Student: The target is bacterial dihydropteroate synthase, with this sequence: MTRTKIMGILNVTPDSFSDGGKYNTVESAVQRAEEMIAEGVDIIDIGGISTRPGYEEITVDEEMQRVIPVVKALTKLDVKLSVDTYRSEVAEAVMDLGVEMINDQWAGIYDERIFDVVAKYHGEIVFDA

The starting nanobody is: QVQLVESGGGLVQAGGSLRLSCAASGSLFSGNAFGWYRQAPGKQRELVAAINSSDFKLYADSVKGRFTISRDNAKNTVYLQMNSLKPGDTAVYYCNLKSAREGGFGDYWGQGTQVTVSS

In silico complex, binder last:
């Protein structure tokens, strides 16, 4: 039986990206990711929005603006990445950058196309809270 | 193997209320997403309400404000409270459980329960 893998949660916030401090937010995300790796985290789960569809939901483009710069910076680290999204367009964009896992707390109920995307990239999908 | 059993359907007058239950057997309840779907005669099955693994909720526009999904983890049961029912809510209602577990993706459906709303 293999050791249980530890997932670290990295929530990105819009305030640093919206007010011109975006490189500082990415730098802070990288620093936090490096701390998680040192603490023994196996997978970093990056999330840019609430999983509550229809609750003051941001656009796909806004979600991508939050997560993609962080994903690009973190793919340089020796750690497995997961992105917490329920939208297939976001899943495709981040998997094209090398993300191996999608955490979809809606299990495809929101956007069933997410399964086709994950299969296309031979990735993993989880439904963790 | 997960089994889903819906109950609580029936005949009700317009404006009335019903509470549907979906009891899940087996050990696969927490960390799962549940949906209530309905299918009226001659129509495609449509999502009515869903609850995700974090207990956030989604509703079809046609039922917002009238229907409430909830779950009771101790009873392995998901509920759909249906208030202010309209004749257009007449359908067979199905419970759906989606689970990602060791060994792959699970997509489980109940047999359905009939809801009939008379004018």
């Amino acid at each position: 039986m293999t050791r249980t893998k530890i997932m670290g949660i990295l929530n990105v916030t819009p305030d640093s990206f919206s007010d011109g401090g975006k490189y500082n937010t990415v730098e802070s995300a990288v620093q936090r990711a490096e701390e998680m790796i040192a603490e023994g985290v196996d997978i970093i789960d990056i999330g840019g929005i609430s999983t509550r569809p229809g609750y003051e939901e941001i656009t796909v483009d806004e979600e991508m603006q939050r997560v993609i710069p962080v994903v690009k910076a973190l793919t340089k680290l020796d750690v497995k990445l997961s992105v917490d999204t329920y939208r297939s367009e976001v899943a495709e964009a981040v998997m094209d950058l090398g993300v191996e896992m999608i955490n979809d707390q809606w299990a495809g109920i929101y956007d069933e196309r997410i399964f086709d995307v994950v299969a296309k990239y031979h990735g993993e999908i989880v439904f963790d809270a | 193997q997960v089994q889903l059993v819906e109950s609580g359907g029936g005949l009700v007058q317009a404006g009335g209320s019903l509470r549907l239950s979906c009891a899940a057997s087996g050990s696969l309840f927490s960390g799962n997403a549940f949906g209530w779907y309905r299918q009226a005669p001659g129509k495609q099955r449509e999502l009515v309400a869903a609850i995700n693994s974090s207990d956030f909720k989604l509703y079809a526009d046609s039922v917002k404000g009238r229907f409430t999904i909830s779950r009771d983890n101790a009873k392995n049961t998901v509920y759909l409270q249906m208030n202010s029912l309209k004749p257009g809510d007449t359908a067979v209602y199905y419970c759906n459980l989606k689970s990602a577990r060791e060994g792959g993706f699970g997509d489980y459906w109940g047999q359905g329960t009939q809801v009939t709303v008379s004018s």

Tutor: Structures and binding outcomes here are all computed from modelled interfaces, not measured.

Student: Numbering sequentially along each chain, the first trial makes A50D and K98R. Binder Ala50, in CDR2, packs against target Trp106 and Ile109; Lys98, in CDR3, against target Ala107 and Ile109. What is your verdict?

Tutor: Strongly unfavourable; predicted binding drops, and no reliable pose emerges. Burying aspartate against hydrophobic residues could be costly, but either swap might be responsible.

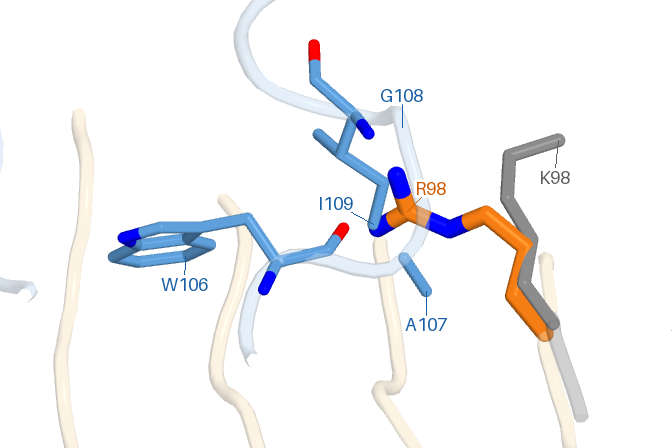
K98R overlaid on the earlier pose near target Trp106 and Ile109, with the old side chain gray, the new orange and the target blue. These views use one predicted model apiece and draw its polar contacts as dashes; the discussion ignores those that don't recur across predictions.

Student: Next come N52Y and F56R in CDR2. Asn52 contacts target Gln105 and Trp106, and Phe56 contacts target Thr51 and Arg52. What should I expect?

Tutor: Binding is predicted to be impaired, with no dependable placement. Tyrosine may crowd the site, or the new arginine may repel the target's Arg52. The starting design stays.

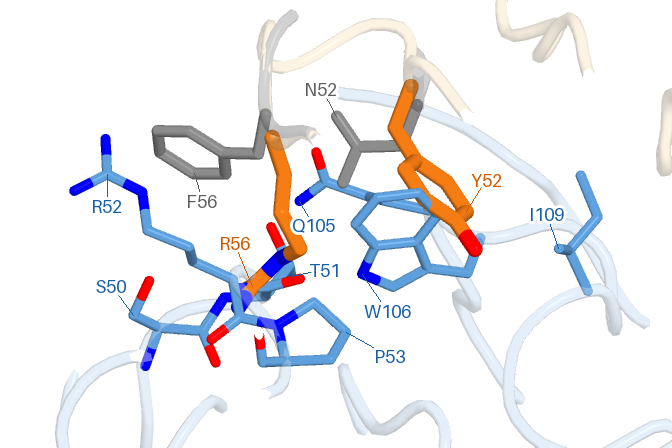
N52Y and F56R overlaid on the earlier pose near target Thr51, Arg52, Gln105 and Trp106.

Student: What do F34L and I51N do? Binder Phe34 only grazes target Ile109, and Ile51 grazes target Trp106.

Tutor: Nothing notable; the predicted interaction holds. Both replacements remain just as peripheral, and neither is kept.

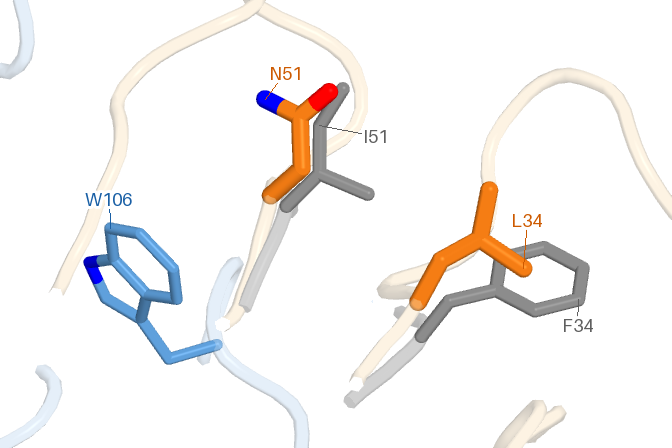
I51N and F34L with target Trp106.

Student: How would you judge K98R alone, replacing the lysine against target Ala107 and Ile109?

Tutor: Favourable; predicted binding rises. Arg98 keeps that packing, hydrogen-bonds to the backbone of target Ala107 and forms a salt bridge with target Glu112. Its longer reach and broad guanidinium group probably allow both. This becomes the best design so far, and it points to A50D as the first trial's problem.

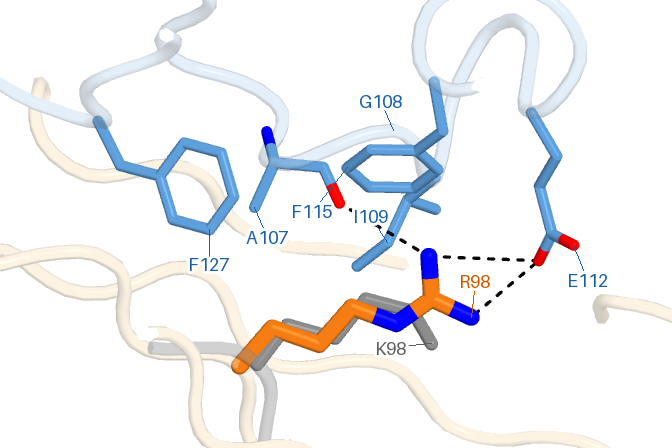
K98R with target Ala107, Ile109 and Glu112.

Student: What is expected of G31V in CDR1, where glycine brushes target Phe127?

Tutor: Expected binding is comparable. Val31 finds no lasting contact, and binder Ala33 stops packing on target Trp106, apparently at little cost. Glycine stays.

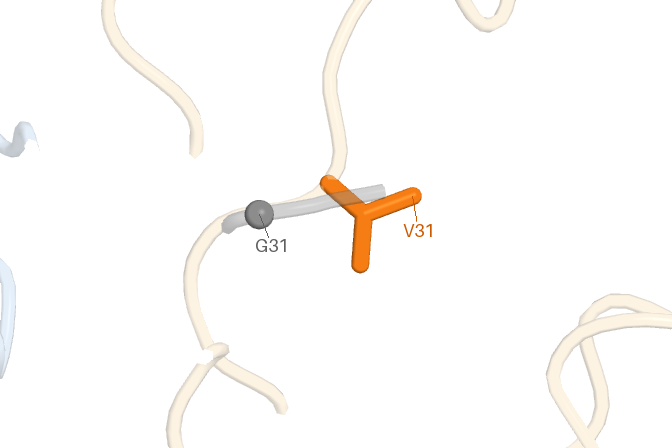
G31V, with no target residue close enough to draw.

Student: In CDR3, Ala100 rests on target Phe127, while Arg101 has no persistent partner. What do A100L and R101Q do?

Tutor: The modelled interaction holds steady. Leu100 reaches target Val126 as well as Phe127, and Gln101 stays unengaged. The extra hydrophobic contact brings no evident benefit, and neither swap is retained.

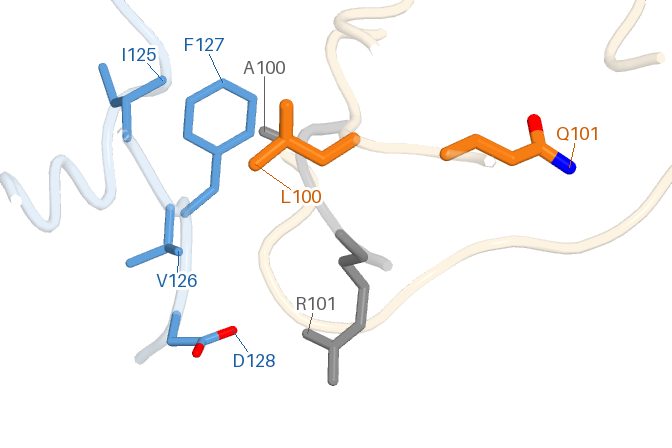
A100L and R101Q near target Val126 and Phe127.

Student: Your verdict on S53F with K57R? Ser53 now lightly touches target Gln105, Asp128 and Ala129; Lys57 skims target Trp106.

Tutor: Neutral; predicted binding is flat. Phe53 packs on target Gln105, Phe127 and Asp128, with a backbone-to-backbone hydrogen bond to Gln105, while Arg57 stays marginal. Binder Ala33 and Leu58 lose their packing on target Trp106 and Tyr110 respectively, perhaps offsetting the gain. Both swaps are dropped.

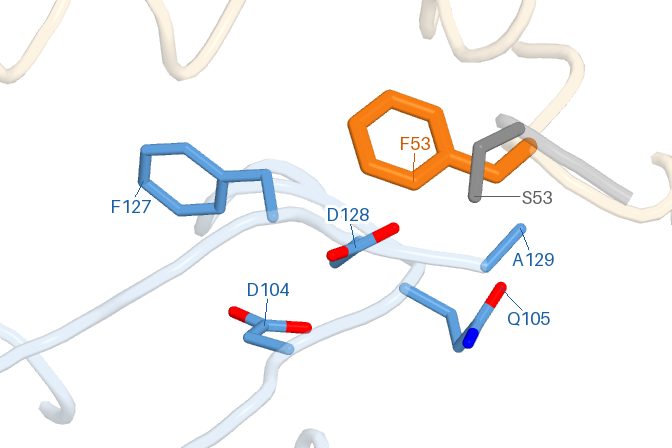
S53F with target Gln105, Phe127 and Asp128.

Student: And the outlook for N52L with K57W? Asn52 packs on target Trp106, which Lys57 only skims.

Tutor: Predicted binding is weaker than in the best design so far. Leu52 contacts target Gln105 and Trp106, and Trp57 hardly engages, but binder Ser54 loses its hydrogen bond to Gln105. Replacing the polar asparagine may unsettle the loop, though this pair cannot establish that.

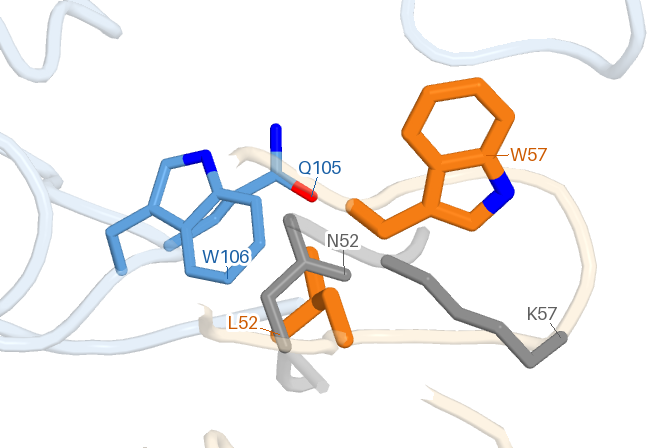
N52L and K57W with target Gln105 and Trp106.

Student: What does A33V do to the interaction, given that Ala33 sits against target Trp106?

Tutor: Little, by prediction, so alanine stays. Val33 adds contact with target Ala107, while binder Ser54 again loses its bond to target Gln105. That loss alone therefore seems insufficient to explain the previous trial.

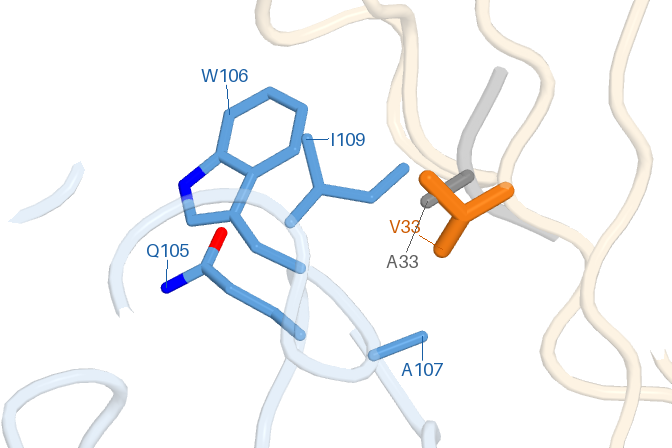
A33V with target Trp106 and Ala107.

Student: How do you rate N52S, shortening the asparagine against target Trp106?

Tutor: Unfavourable; computed binding falls. Yet Ser52 keeps that packing and hydrogen-bonds to target Gln105, while binder Ser53 gains bonds to the backbone of target Gln105 and Phe127. Only Ala33's packing on target Trp106 disappears, so the contacts don't explain the decline. With tyrosine and leucine also appearing in designs predicted to bind less well, asparagine's particular size and polarity seem to suit this spot.

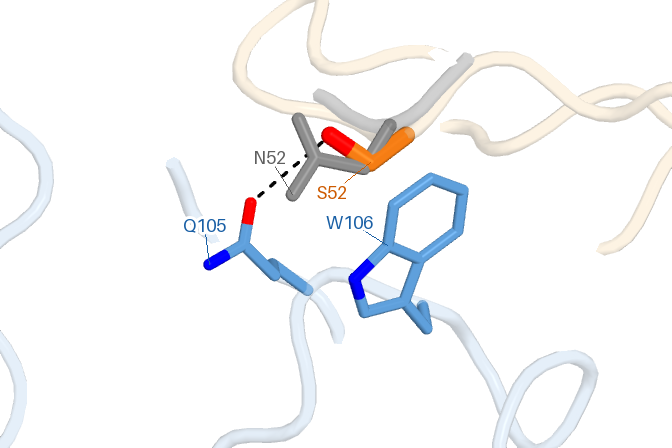
N52S with target Gln105 and Trp106.

Student: What do you expect from F34I and G35D? Both original residues lie at the fringe of target Ile109.

Tutor: Binding is expected to be much impaired, without a credible pose. Leucine was tolerated at 34, so I suspect the aspartate, which adds bulk and charge near a hydrophobic residue. An effect of isoleucine on the fold remains possible.

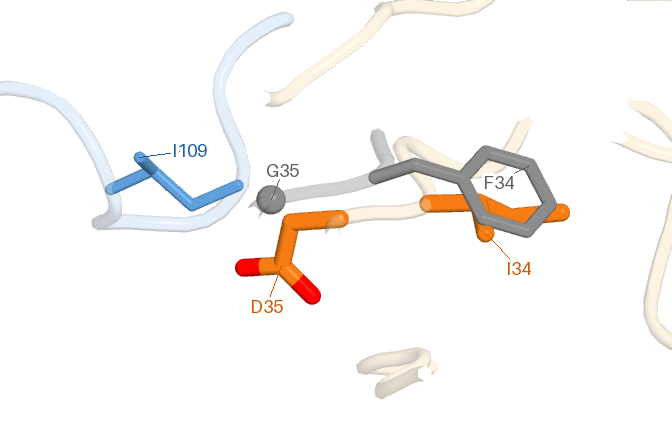
G35D and F34I near target Ile109.

Student: What about A50E with R98K? Ala50 packs on target Trp106 and Ile109; Arg98 engages target Ala107, Ile109 and Glu112.

Tutor: They greatly loosen the predicted interaction, leaving no trustworthy pose. Reverting to lysine presumably gives up arginine's gain, but the starting design docked with lysine. That implicates Glu50, a larger, charged residue against a hydrophobic patch.

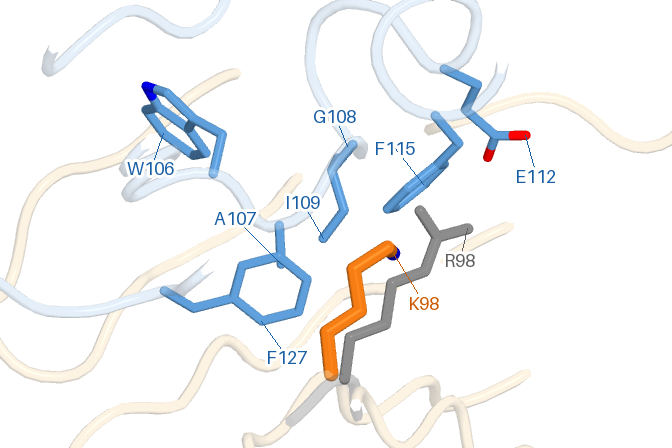
R98K overlaid on the earlier pose near target Ala107, Ile109 and Glu112.

Student: Your verdict on S53V with S99T? Ser53 grazes target Gln105, Asp128 and Ala129, and Ser99 grazes target Phe127.

Tutor: Favourable; predicted binding goes up, and both enter the best design so far. Val53 packs on target Gln105, Phe127, Asp128 and Ala129, and its backbone hydrogen-bonds to that of Gln105. Thr99 remains peripheral. The same Ala33 and Leu58 contacts vanish as with Phe53, so compact, branched valine may simply fit better, although it isn't tested alone.

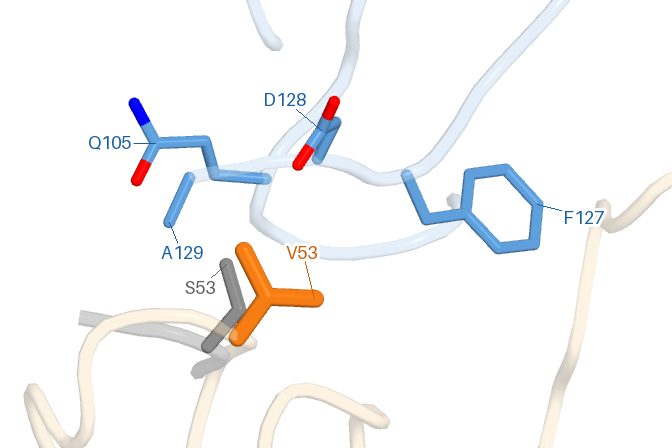
S53V with target Gln105, Phe127, Asp128 and Ala129.

Student: What is the outlook for G31A with R98Y? Gly31 brushes target Phe127; Arg98 bonds to the backbone of target Ala107 and pairs with Glu112.

Tutor: Predicted binding is far weaker. Tyr98 packs on target Ala107, Phe115 and Phe127, but the hydrogen bond, salt bridge and Ile109 contact are gone. Ala31 stays marginal, and binder Ala33 regains target Trp106. Since position 31 tolerated valine, the likelier cause is that aromatic packing cannot replace arginine's polar bonds.

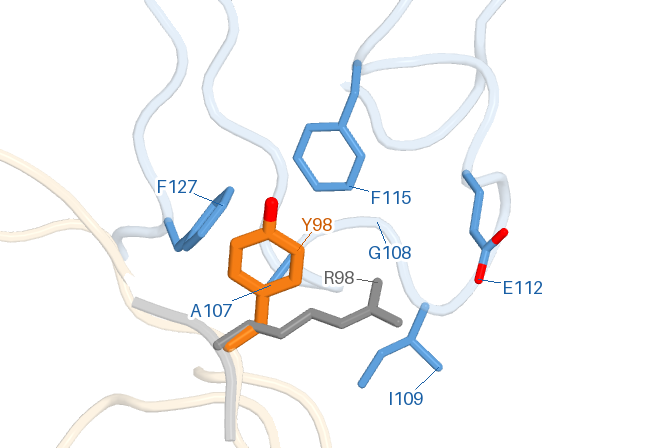
R98Y with target Ala107, Glu112, Phe115 and Phe127.

Student: What does A50I do, where alanine meets target Trp106 and Ile109?

Tutor: It sharply loosens the modelled interaction, and no convincing pose remains. Isoleucine is hydrophobic, so charge cannot be the whole story here. Aspartate, glutamate and isoleucine are all larger than alanine, suggesting there is little room.

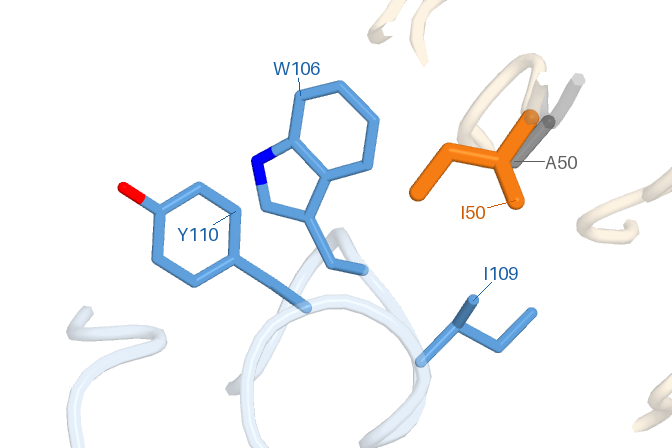
A50I near target Trp106, Ile109 and Tyr110.

Student: How would you judge G31S with T99S? Both current residues make only glancing contact with target Phe127.

Tutor: Neutral; predicted binding is level, and both serines stay on the margin. Neither is kept. Undoing Thr99 at no apparent cost supports Val53 as the source of the earlier gain.

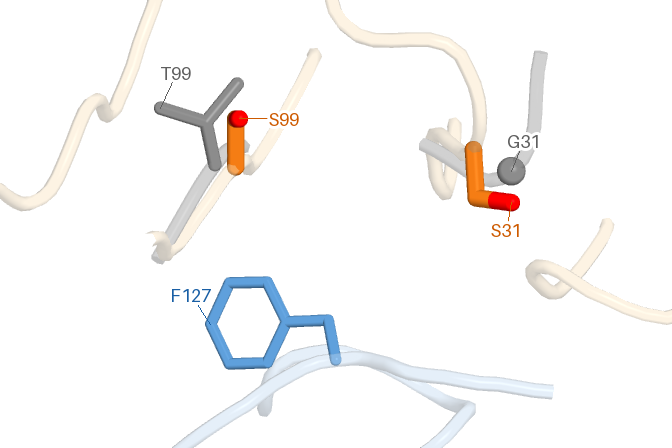
G31S and T99S near target Phe127.

Student: What do you expect from L58K with F105W? Binder Leu58 packs on target Trp106, and Phe105 on target Phe115 and Phe127.

Tutor: Binding is expected to improve, and both are kept. Lys58 contacts target Trp106 and Tyr110, plausibly laying its long chain along the rings. Binder Trp105 offers a broader face to the same two phenylalanines, although Ala100 loses its contact with target Phe127. Either swap, or both, could explain the gain.

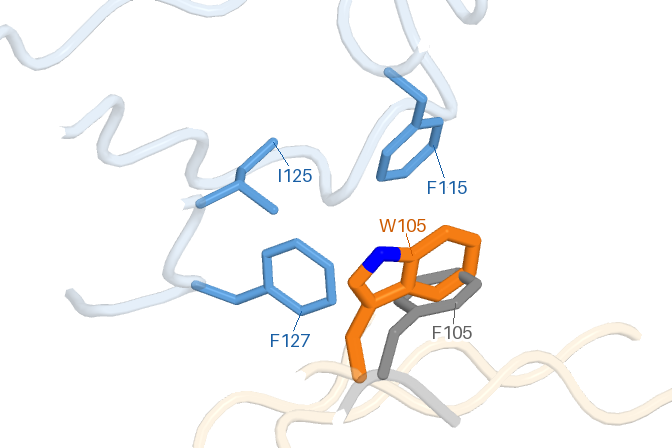
F105W with target Phe115, Ile125 and Phe127.

Student: Which design comes out best overall?

Tutor: The one carrying S53V, L58K, K98R, S99T and F105W. It is predicted to bind far better than the start, with moderate confidence in its interface. Its sequence is: QVQLVESGGGLVQAGGSLRLSCAASGSLFSGNAFGWYRQAPGKQRELVAAINVSDFKKYADSVKGRFTISRDNAKNTVYLQMNSLKPGDTAVYYCNLRTAREGGWGDYWGQGTQVTVSS

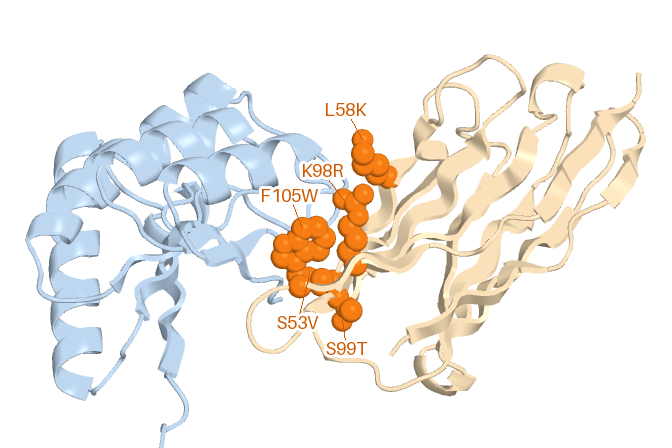
The final complex, target pale blue and binder pale orange, with side chains changed from the start as orange spheres.

Student: So what does this target want from a binder?

Tutor: The predictions favour close packing on target Trp106 and Ile109, with a small alanine at binder position 50, flanked by Leu47 and Phe56. They favour arginine at 98, reaching target Glu112 and the backbone of Ala107 and Gly108. Around target Gln105, they prefer Asn52 and a compact hydrophobic residue such as Val53, with Ser54 supplying a hydrogen bond. An aromatic at binder position 105 covers target Phe115 and Phe127, and tryptophan there does well together with Lys58 against target Trp106 and Tyr110.

They argue against enlarging position 50, replacing Asn52 or Arg98, and probably against an acid at 35. Swaps at 31, 33 and 99 to 101 offer little, and added contacts alone do not ensure better predicted binding.